# Fitting a minibinder to a phage tail assembly protein

How do you cover an oily patch of protein when charged side chains crowd its edges? That is the problem at this site on a phage tail assembly protein, where aromatic rings sit among acidic and basic residues. Our candidate is a helical minibinder of 84 residues.

Target sequence: MTTNTEKKIPTWLTLTDEGVTITLRYPTELNHVKTDKVVMRAPTVRDVRAAGAVSGGDAEKRELQLFSSLTEIPPGDLEGLKVVDYSRVQDGYFRMVEESEL

Starting binder: SEEEKELIELLQDYLIRRFEEMGGFVLFERAQKFQKYVRENELDLTLDEFAEAMKEFMELTEEMYNIILRMADKFVKRERARRQ

The two are predicted to dock like this:
């Protein structure tokens, strides 16, 4: 497999000791505050299992529950993010988890 | 090649399992659908063709694609070493 997968950190992402900070392209009202950064802690096994156990939910709902737990932002507020910003949250999550795979 | 076909099958199984373990519920669902698509259409892909098809089918952003390629590269390297 030919790859050029250099491990650059996007300008909108900050890796921290506790997780990641994601800079939003479009500041959004989250937890009743207009916010331009989302702080997401690293998931525990419990966090993943709790989200995966969401009854009656599809994959998108389970993902929202997981992200809600890790950011302490209600799922409805996360759904209010612009598409590009939700993509940043998704990509930031997986970049954070990638750093722990070894 | 037949060796690449087998390697791609192992890689798909690995990625599906890994996405579930990581809390990648959306990627898990898409990867399962992509695996079914590859099987039902009897696609005979090189590793590079597989990577391109995966990106398109799973609608990956460039950042997500690069993350998954790094996972895949590590797996392929490990699996090839085991076959020696």
């Amino acid at each position: 497999m030919t790859t050029n997968t250099e491990k650059k950190i996007p300008t909108w992402l900050t890796l921290t000791d506790e997780g990641v900070t994601i800079t939003l392209r479009y500041p959004t009202e989250l937890n009743h505050v207009k916010t331009d950064k989302v702080v997401m802690r690293a998931p525990t096994v419990r966090d993943v299992r709790a989200a995966g156990a969401v009854s009656g939910g599809d994959a998108e709902k389970r993902e929202l529950q997981l992200f809600s737990s890790l950011t302490e932002i209600p799922p409805g507020d996360l759904e209010g993010l612009k598409v590009v910003d939700y993509s940043r949250v998704q990509d930031g999550y997986f970049r954070m988890v990638e750093e722990s795979e070894l | 090649s037949e060796e690449e076909k087998e390697l791609i099958e192992l890689l798909q199984d690995y990625l599906i399992r890994r996405f579930e373990e990581m809390g990648g519920f959306v990627l898990f669902e898409r990867a399962q659908k992509f695996q079914k698509y590859v099987r039902e259409n009897e696609l005979d892909l090189t590793l590079d063709e597989f990577a391109e098809a995966m990106k398109e089918f799973m609608e990956l952003t460039e950042e997500m694609y690069n993350i998954i390629l790094r996972m895949a590269d590590k797996f392929v390297k490990r699996e090839r070493a085991r076959r020696q």

Every structure and outcome here comes from prediction, with no affinity ever measured. A script chooses the swaps, always in the binder, and each variant is built on and compared with the best design so far.

## Arginine 70 to serine

Can serine stand in for Arg70? This helix 4 arginine touches target Lys7 and forms a salt bridge with Glu98, but also lies near the positive Arg95.

The variant ranks worse. Serine only grazes target Lys7 and Ser100, so the long side chain's contacts probably outweigh any repulsion from Arg95.

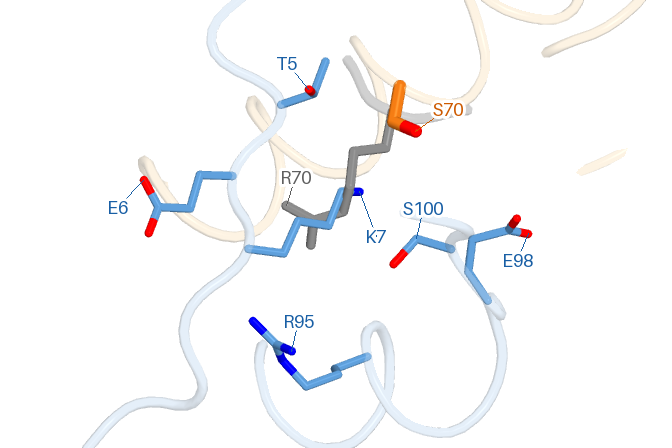
Arginine 70 (gray) to serine (orange), with target residues including Lys7, Arg95 and Glu98 in blue. These views use one predicted model apiece and draw its polar contacts as dashes; the text goes by what most predictions agree on, which may be fewer bonds.

## Leucine 27 to tyrosine

Leu27, in helix 2, rests against target Phe94. What does an aromatic ring do here?

Computed binding is essentially unchanged. Tyrosine meets the same Phe94 and finds no new partner, so leucine stays.

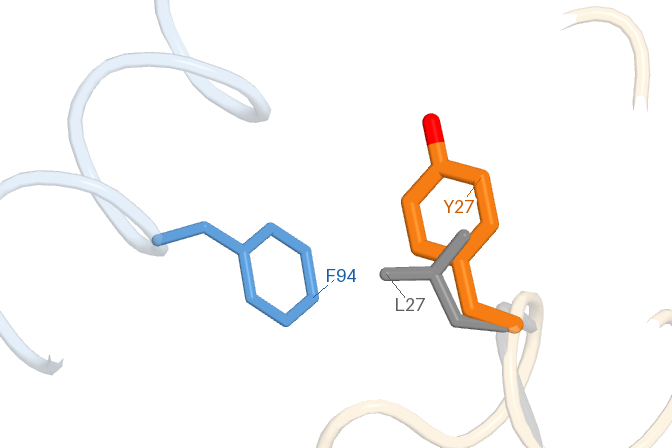
Leucine 27 to tyrosine beside target Phe94.

## Methionine 64 to glutamine

Met64, in helix 4, touches target Asp91 and Phe94. How does the similarly sized but polar glutamine fare?

It underperforms in silico. Gln64 keeps the Phe94 contact and loses Asp91. A bulky polar group may be a poor neighbor for that oily ring.

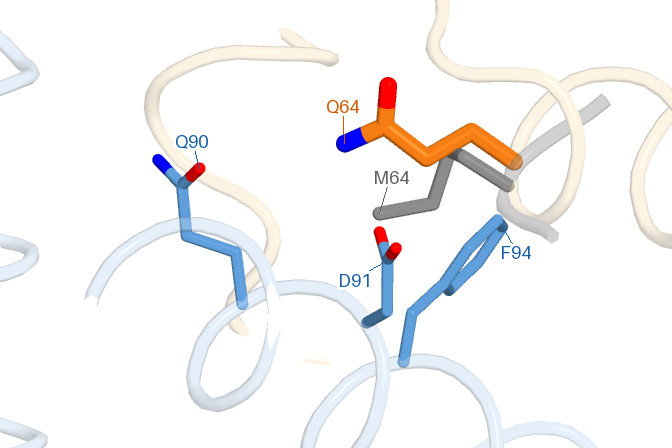
Methionine 64 to glutamine near target Gln90, Asp91 and Phe94.

## Valine 26 to arginine, aspartate 48 to asparagine

Val26, in helix 2, lies against target Ala59, Glu60 and Glu63, while Asp48, in helix 3, just brushes Met1 and Thr2. What happens with arginine and asparagine in their places?

Computed binding goes down sharply. Arg26 gains a salt bridge with target Glu63, and Asn48 remains peripheral. The contacts don't explain the drop, and neither swap can be blamed alone.

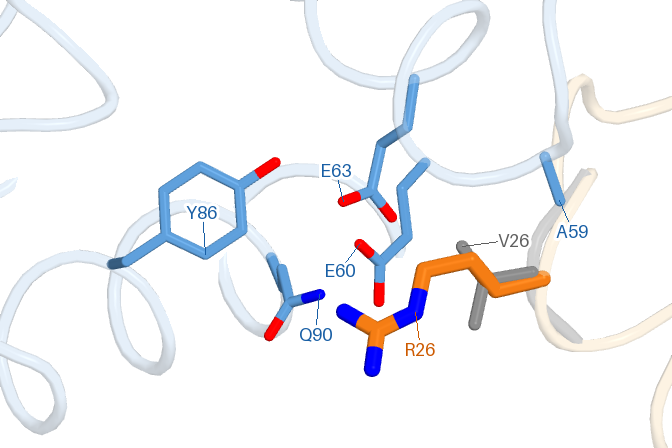
Valine 26 to arginine near target Ala59, Glu60 and Glu63.

## Leucine 47 to phenylalanine, glutamate 63 to lysine

Leu47, in helix 3, touches target Met1. The binder's Glu63, in helix 4, touches target Pro10 and Asp91 and pairs with Arg95. What comes of enlarging the first and reversing the charge of the second?

The variant ranks far worse, and the prediction cannot place the binder reliably. Lysine facing target Arg95 is a plausible cause, though this pair of swaps cannot establish it.

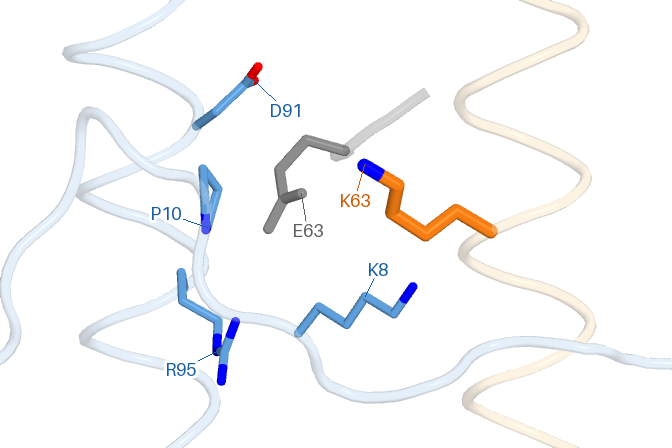
Glutamate 63 to lysine, laid onto the earlier design's pose near target Pro10, Asp91 and Arg95.

## Glutamate 63 to arginine

What about arginine alone in place of the binder's Glu63, the partner of target Arg95?

This is expected to hurt badly, and again no dependable pose emerges. Both positive replacements would turn an attraction into a repulsion, which suggests that this salt bridge helps anchor the binder.

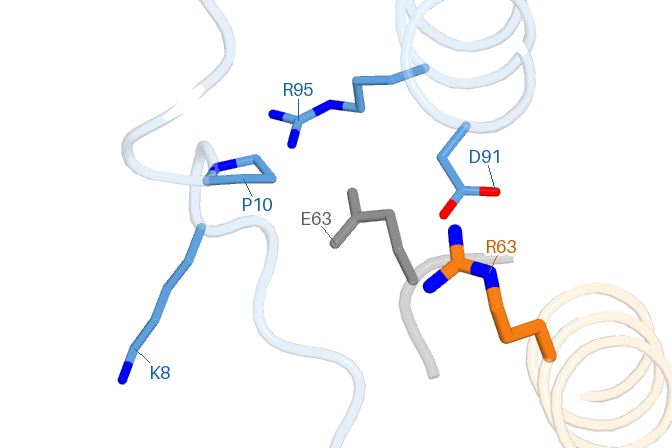
Glutamate 63 to arginine, laid onto the earlier design's pose near target Pro10, Asp91 and Arg95.

## Methionine 64 to alanine

What if Met64, against target Asp91 and Phe94, is trimmed to a methyl group?

Computed binding goes up, and this becomes the best design so far. Ala64 loses Asp91 but still touches Phe94, and the binder's Phe19, Ile68 and Met71 now reach that ring too. The smaller side chain probably lets its neighbors close around it.

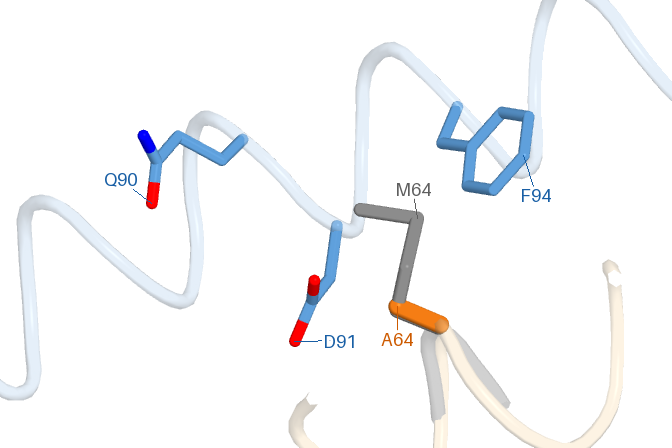
Methionine 64 to alanine near target Gln90, Asp91 and Phe94.

## Methionine 22 to leucine

Met22, in helix 1, touches target Phe94 and Val97, and its backbone hydrogen-bonds to Tyr93. How does branched leucine compare?

The two rank about level. Leucine keeps the hydrogen bond and Val97 but loses Phe94. Meanwhile, target Glu98 trades its salt bridge with the binder's Arg70 for one with Arg18. The changes may cancel, and the swap is set aside.

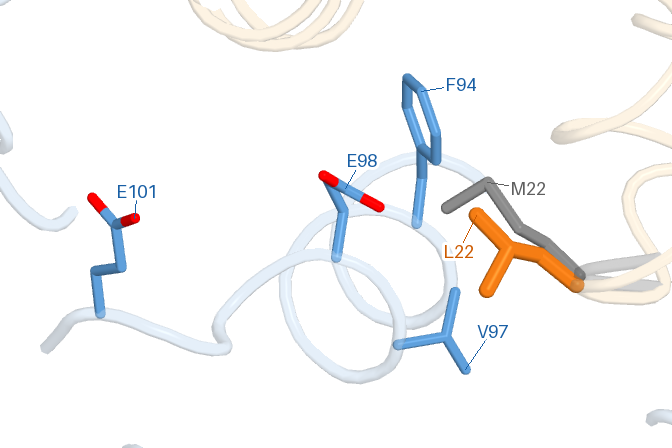
Methionine 22 to leucine near target Phe94, Val97 and Glu98.

## Glycine 24 to leucine

Gly24, in the loop between helices 1 and 2, has no lasting contact with the target. What does adding a side chain do?

It is expected to enhance affinity, and Leu24 joins Ala64 in the best design so far. The leucine settles against target Tyr93 and Phe94. Covering those rings likely buries more oily surface, although the binder's Phe19 loses touch with Phe94.

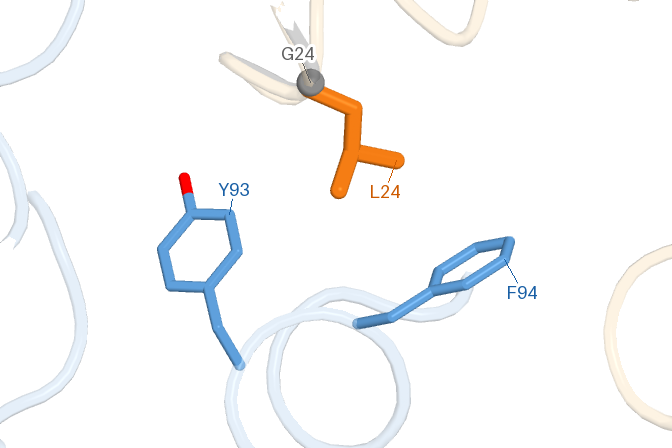
Glycine 24 to leucine beside target Tyr93 and Phe94.

## Methionine 71 to isoleucine

Met71, in helix 4, now touches target Phe94. Does isoleucine make a difference?

Hardly any, in silico. It reaches target Phe94 and Glu98, but the binder's Met22 loses both, so contact seems merely redistributed. Methionine stays.

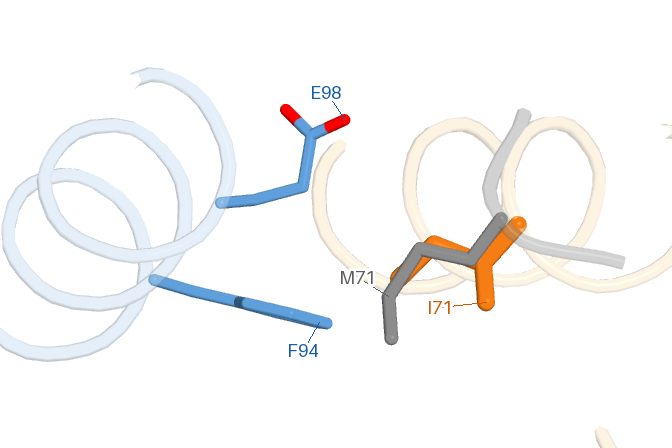
Methionine 71 to isoleucine near target Phe94 and Glu98.

## Alanine 64 to arginine, isoleucine 67 to leucine

Ala64 touches target Phe94, and Ile67, a turn along helix 4, touches Phe94, Arg95 and Glu98. How do arginine and leucine fare here?

They underperform by a wide margin in silico. Arg64 hydrogen-bonds to target Ser87 and Gln90 and forms a salt bridge with Asp91. However, the binder's Thr61 loses its hydrogen bond to Asp91, and Leu67 misses Glu98. Arginine's bulk may disturb the fit, but the two effects cannot be separated.

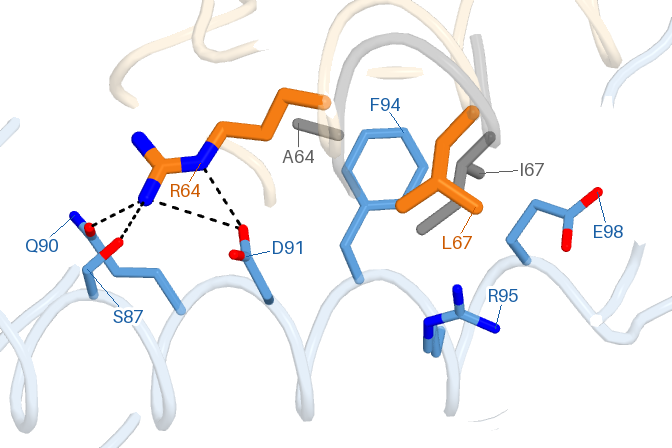
Alanine 64 to arginine and isoleucine 67 to leucine, near target Ser87, Gln90, Asp91, Phe94 and Glu98.

## Glutamate 29 to alanine, lysine 74 to arginine

Glu29, in helix 2, touches target Ala59 and sits near the similarly negative Glu60. Lys74, in helix 4, has no regular partner. What do alanine and arginine change?

Computed binding holds steady, so neither is kept. Ala29 removes the unfavorable charge pairing but nearly loses Ala59, while Arg74 pairs with target Glu98. An exposed salt bridge may add little, since water competes for both partners.

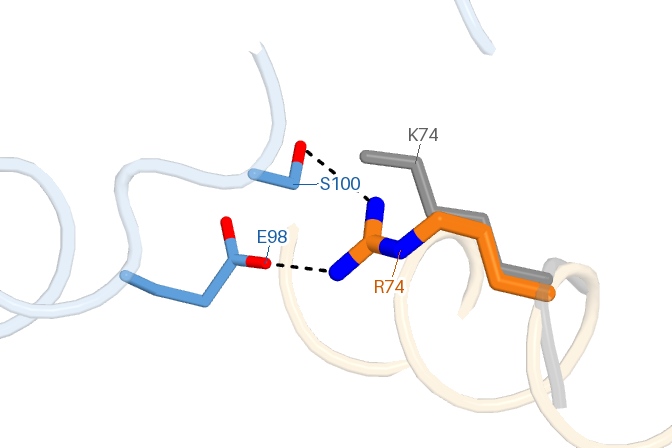
Lysine 74 to arginine near target Glu98 and Ser100.

## Methionine 22 to leucine, glutamate 29 to aspartate

Met22 now touches target Phe94, Val97 and Glu98, with its backbone bonded to Tyr93, and Glu29 still sits by Ala59 and Glu60. What if they become leucine and aspartate together?

The pair outperforms the best design so far in silico, and both swaps carry forward. Leu22 gives up only Phe94, which the binder's Phe19 regains, and Arg18 pairs with target Glu98. The shorter Asp29 keeps Ala59 while staying clear of Glu60, plausibly easing repulsion. Leu22 alone was neutral before Leu24 arrived, but neither swap is isolated in this background, so the credit goes to the pair.

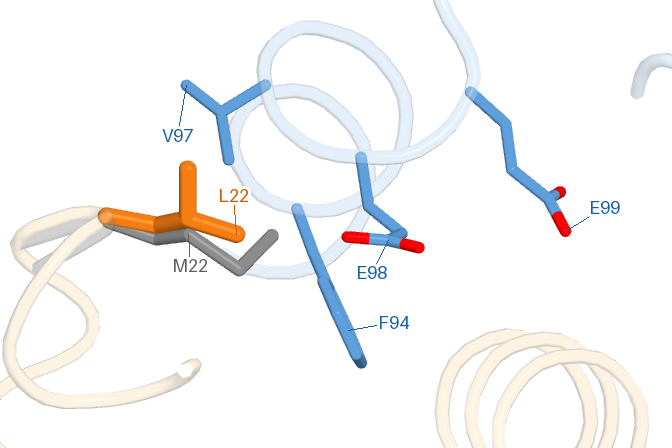
Methionine 22 to leucine near target Phe94, Val97, Glu98 and Glu99.

## Leucine 47 to phenylalanine

Leu47 still touches target Met1. What does phenylalanine do on its own?

The ranking barely moves, and leucine stays. Phe47 loses Met1, as do the binder's Ala51 and Leu69, so these contacts appear dispensable. This also points to Lys63 as the likelier cause of the earlier pair's drop.

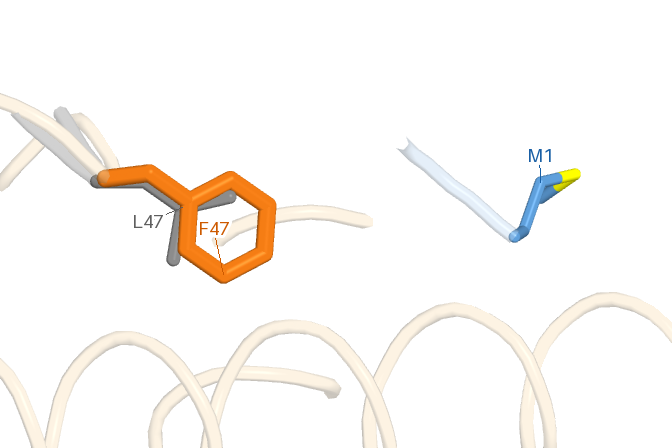
Leucine 47 to phenylalanine near target Met1.

## Leucine 69 to lysine

Leu69, in helix 4, lies against target Met1 and Thr5. How does a charged lysine compare?

No real change in affinity is expected, and the swap is dropped. Lys69 makes no persistent target contact, again suggesting that the target's N-terminal tail contributes little.

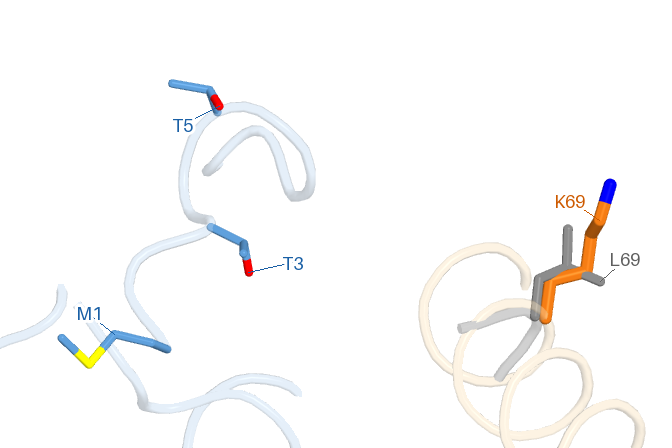
Leucine 69 to lysine near target Met1, Thr3 and Thr5.

## Alanine 51 to phenylalanine, aspartate 73 to glutamate

Ala51, in helix 3, touches target Met1, which Asp73, in helix 4, only skims. What follows from enlarging both?

The variant ties in silico and is not kept. Phe51 still touches Met1 and Glu73 hydrogen-bonds to target Thr3, while the binder's Leu69 loses Met1. The tail may be too flexible to reward new contacts.

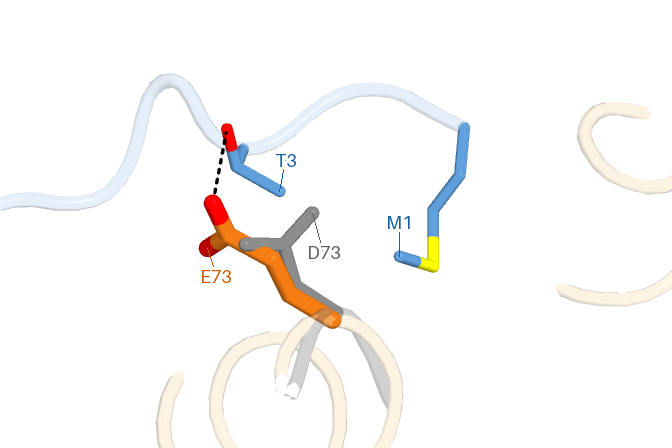
Aspartate 73 to glutamate near target Met1 and Thr3.

## Alanine 64 to tyrosine

Ala64 offers target Phe94 a methyl group. What happens when it offers a tyrosine ring?

This is expected to reduce affinity greatly. Tyr64 touches target Gln90, Asp91 and Phe94, but the binder's Phe19 loses Phe94 and Thr61 loses its hydrogen bond to Asp91. Since alanine outranks every larger residue tried here, space is probably the constraint.

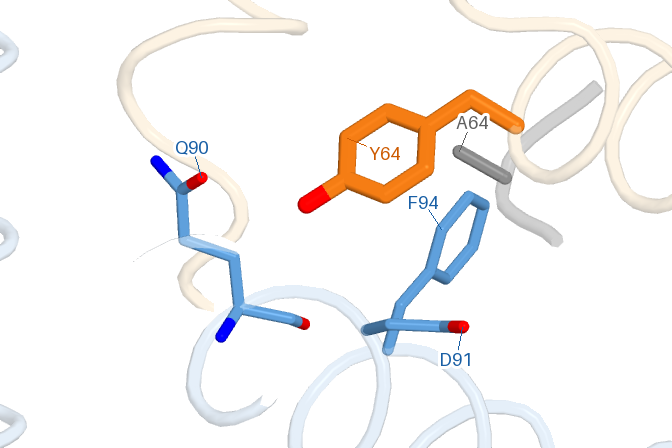
Alanine 64 to tyrosine near target Gln90, Asp91 and Phe94.

## What this target wants

The best design overall carries methionine 64 to alanine, glycine 24 to leucine, methionine 22 to leucine and glutamate 29 to aspartate. It ranks far better than the start, with a confidently predicted interface.

Final binder: SEEEKELIELLQDYLIRRFEELGLFVLFDRAQKFQKYVRENELDLTLDEFAEAMKEFMELTEEAYNIILRMADKFVKRERARRQ

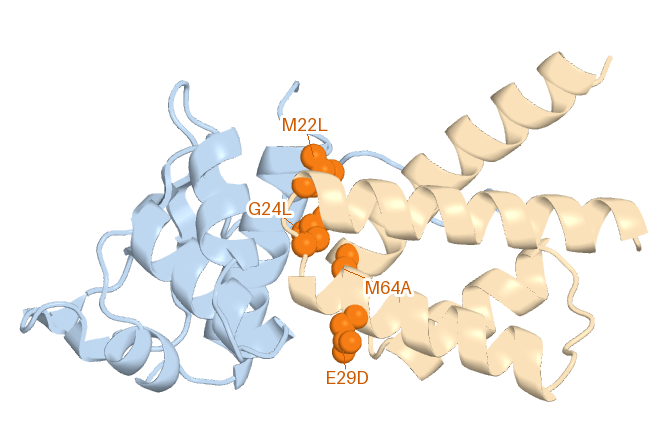
The final complex, with the target in pale blue, the binder in pale orange and the changed side chains as orange spheres.

The predictions favor a close, nonpolar fit around target Phe94, supplied by the binder's Phe19, Leu24, Leu27, Ala64, Ile67, Ile68 and Met71. Position 64 does best small, while position 24 benefits from a leucine that also covers target Tyr93. The binder's Phe25 and Val26 cover a second patch around target Ala59, though Phe25 is never varied.

At the rim, the predictions favor an acid at binder position 63 facing target Arg95, a long arginine at 70 near target Glu98 and Glu99, and room for the binder's Thr61 to hydrogen-bond to target Asp91. Leu22 and the short acid Asp29 are favored together.

They argue against positive charge at binder position 63, bulk at 64 and serine at 70. Contacts with the target's N-terminal tail make little computed difference, and a new salt bridge alone is no reason to expect tighter binding.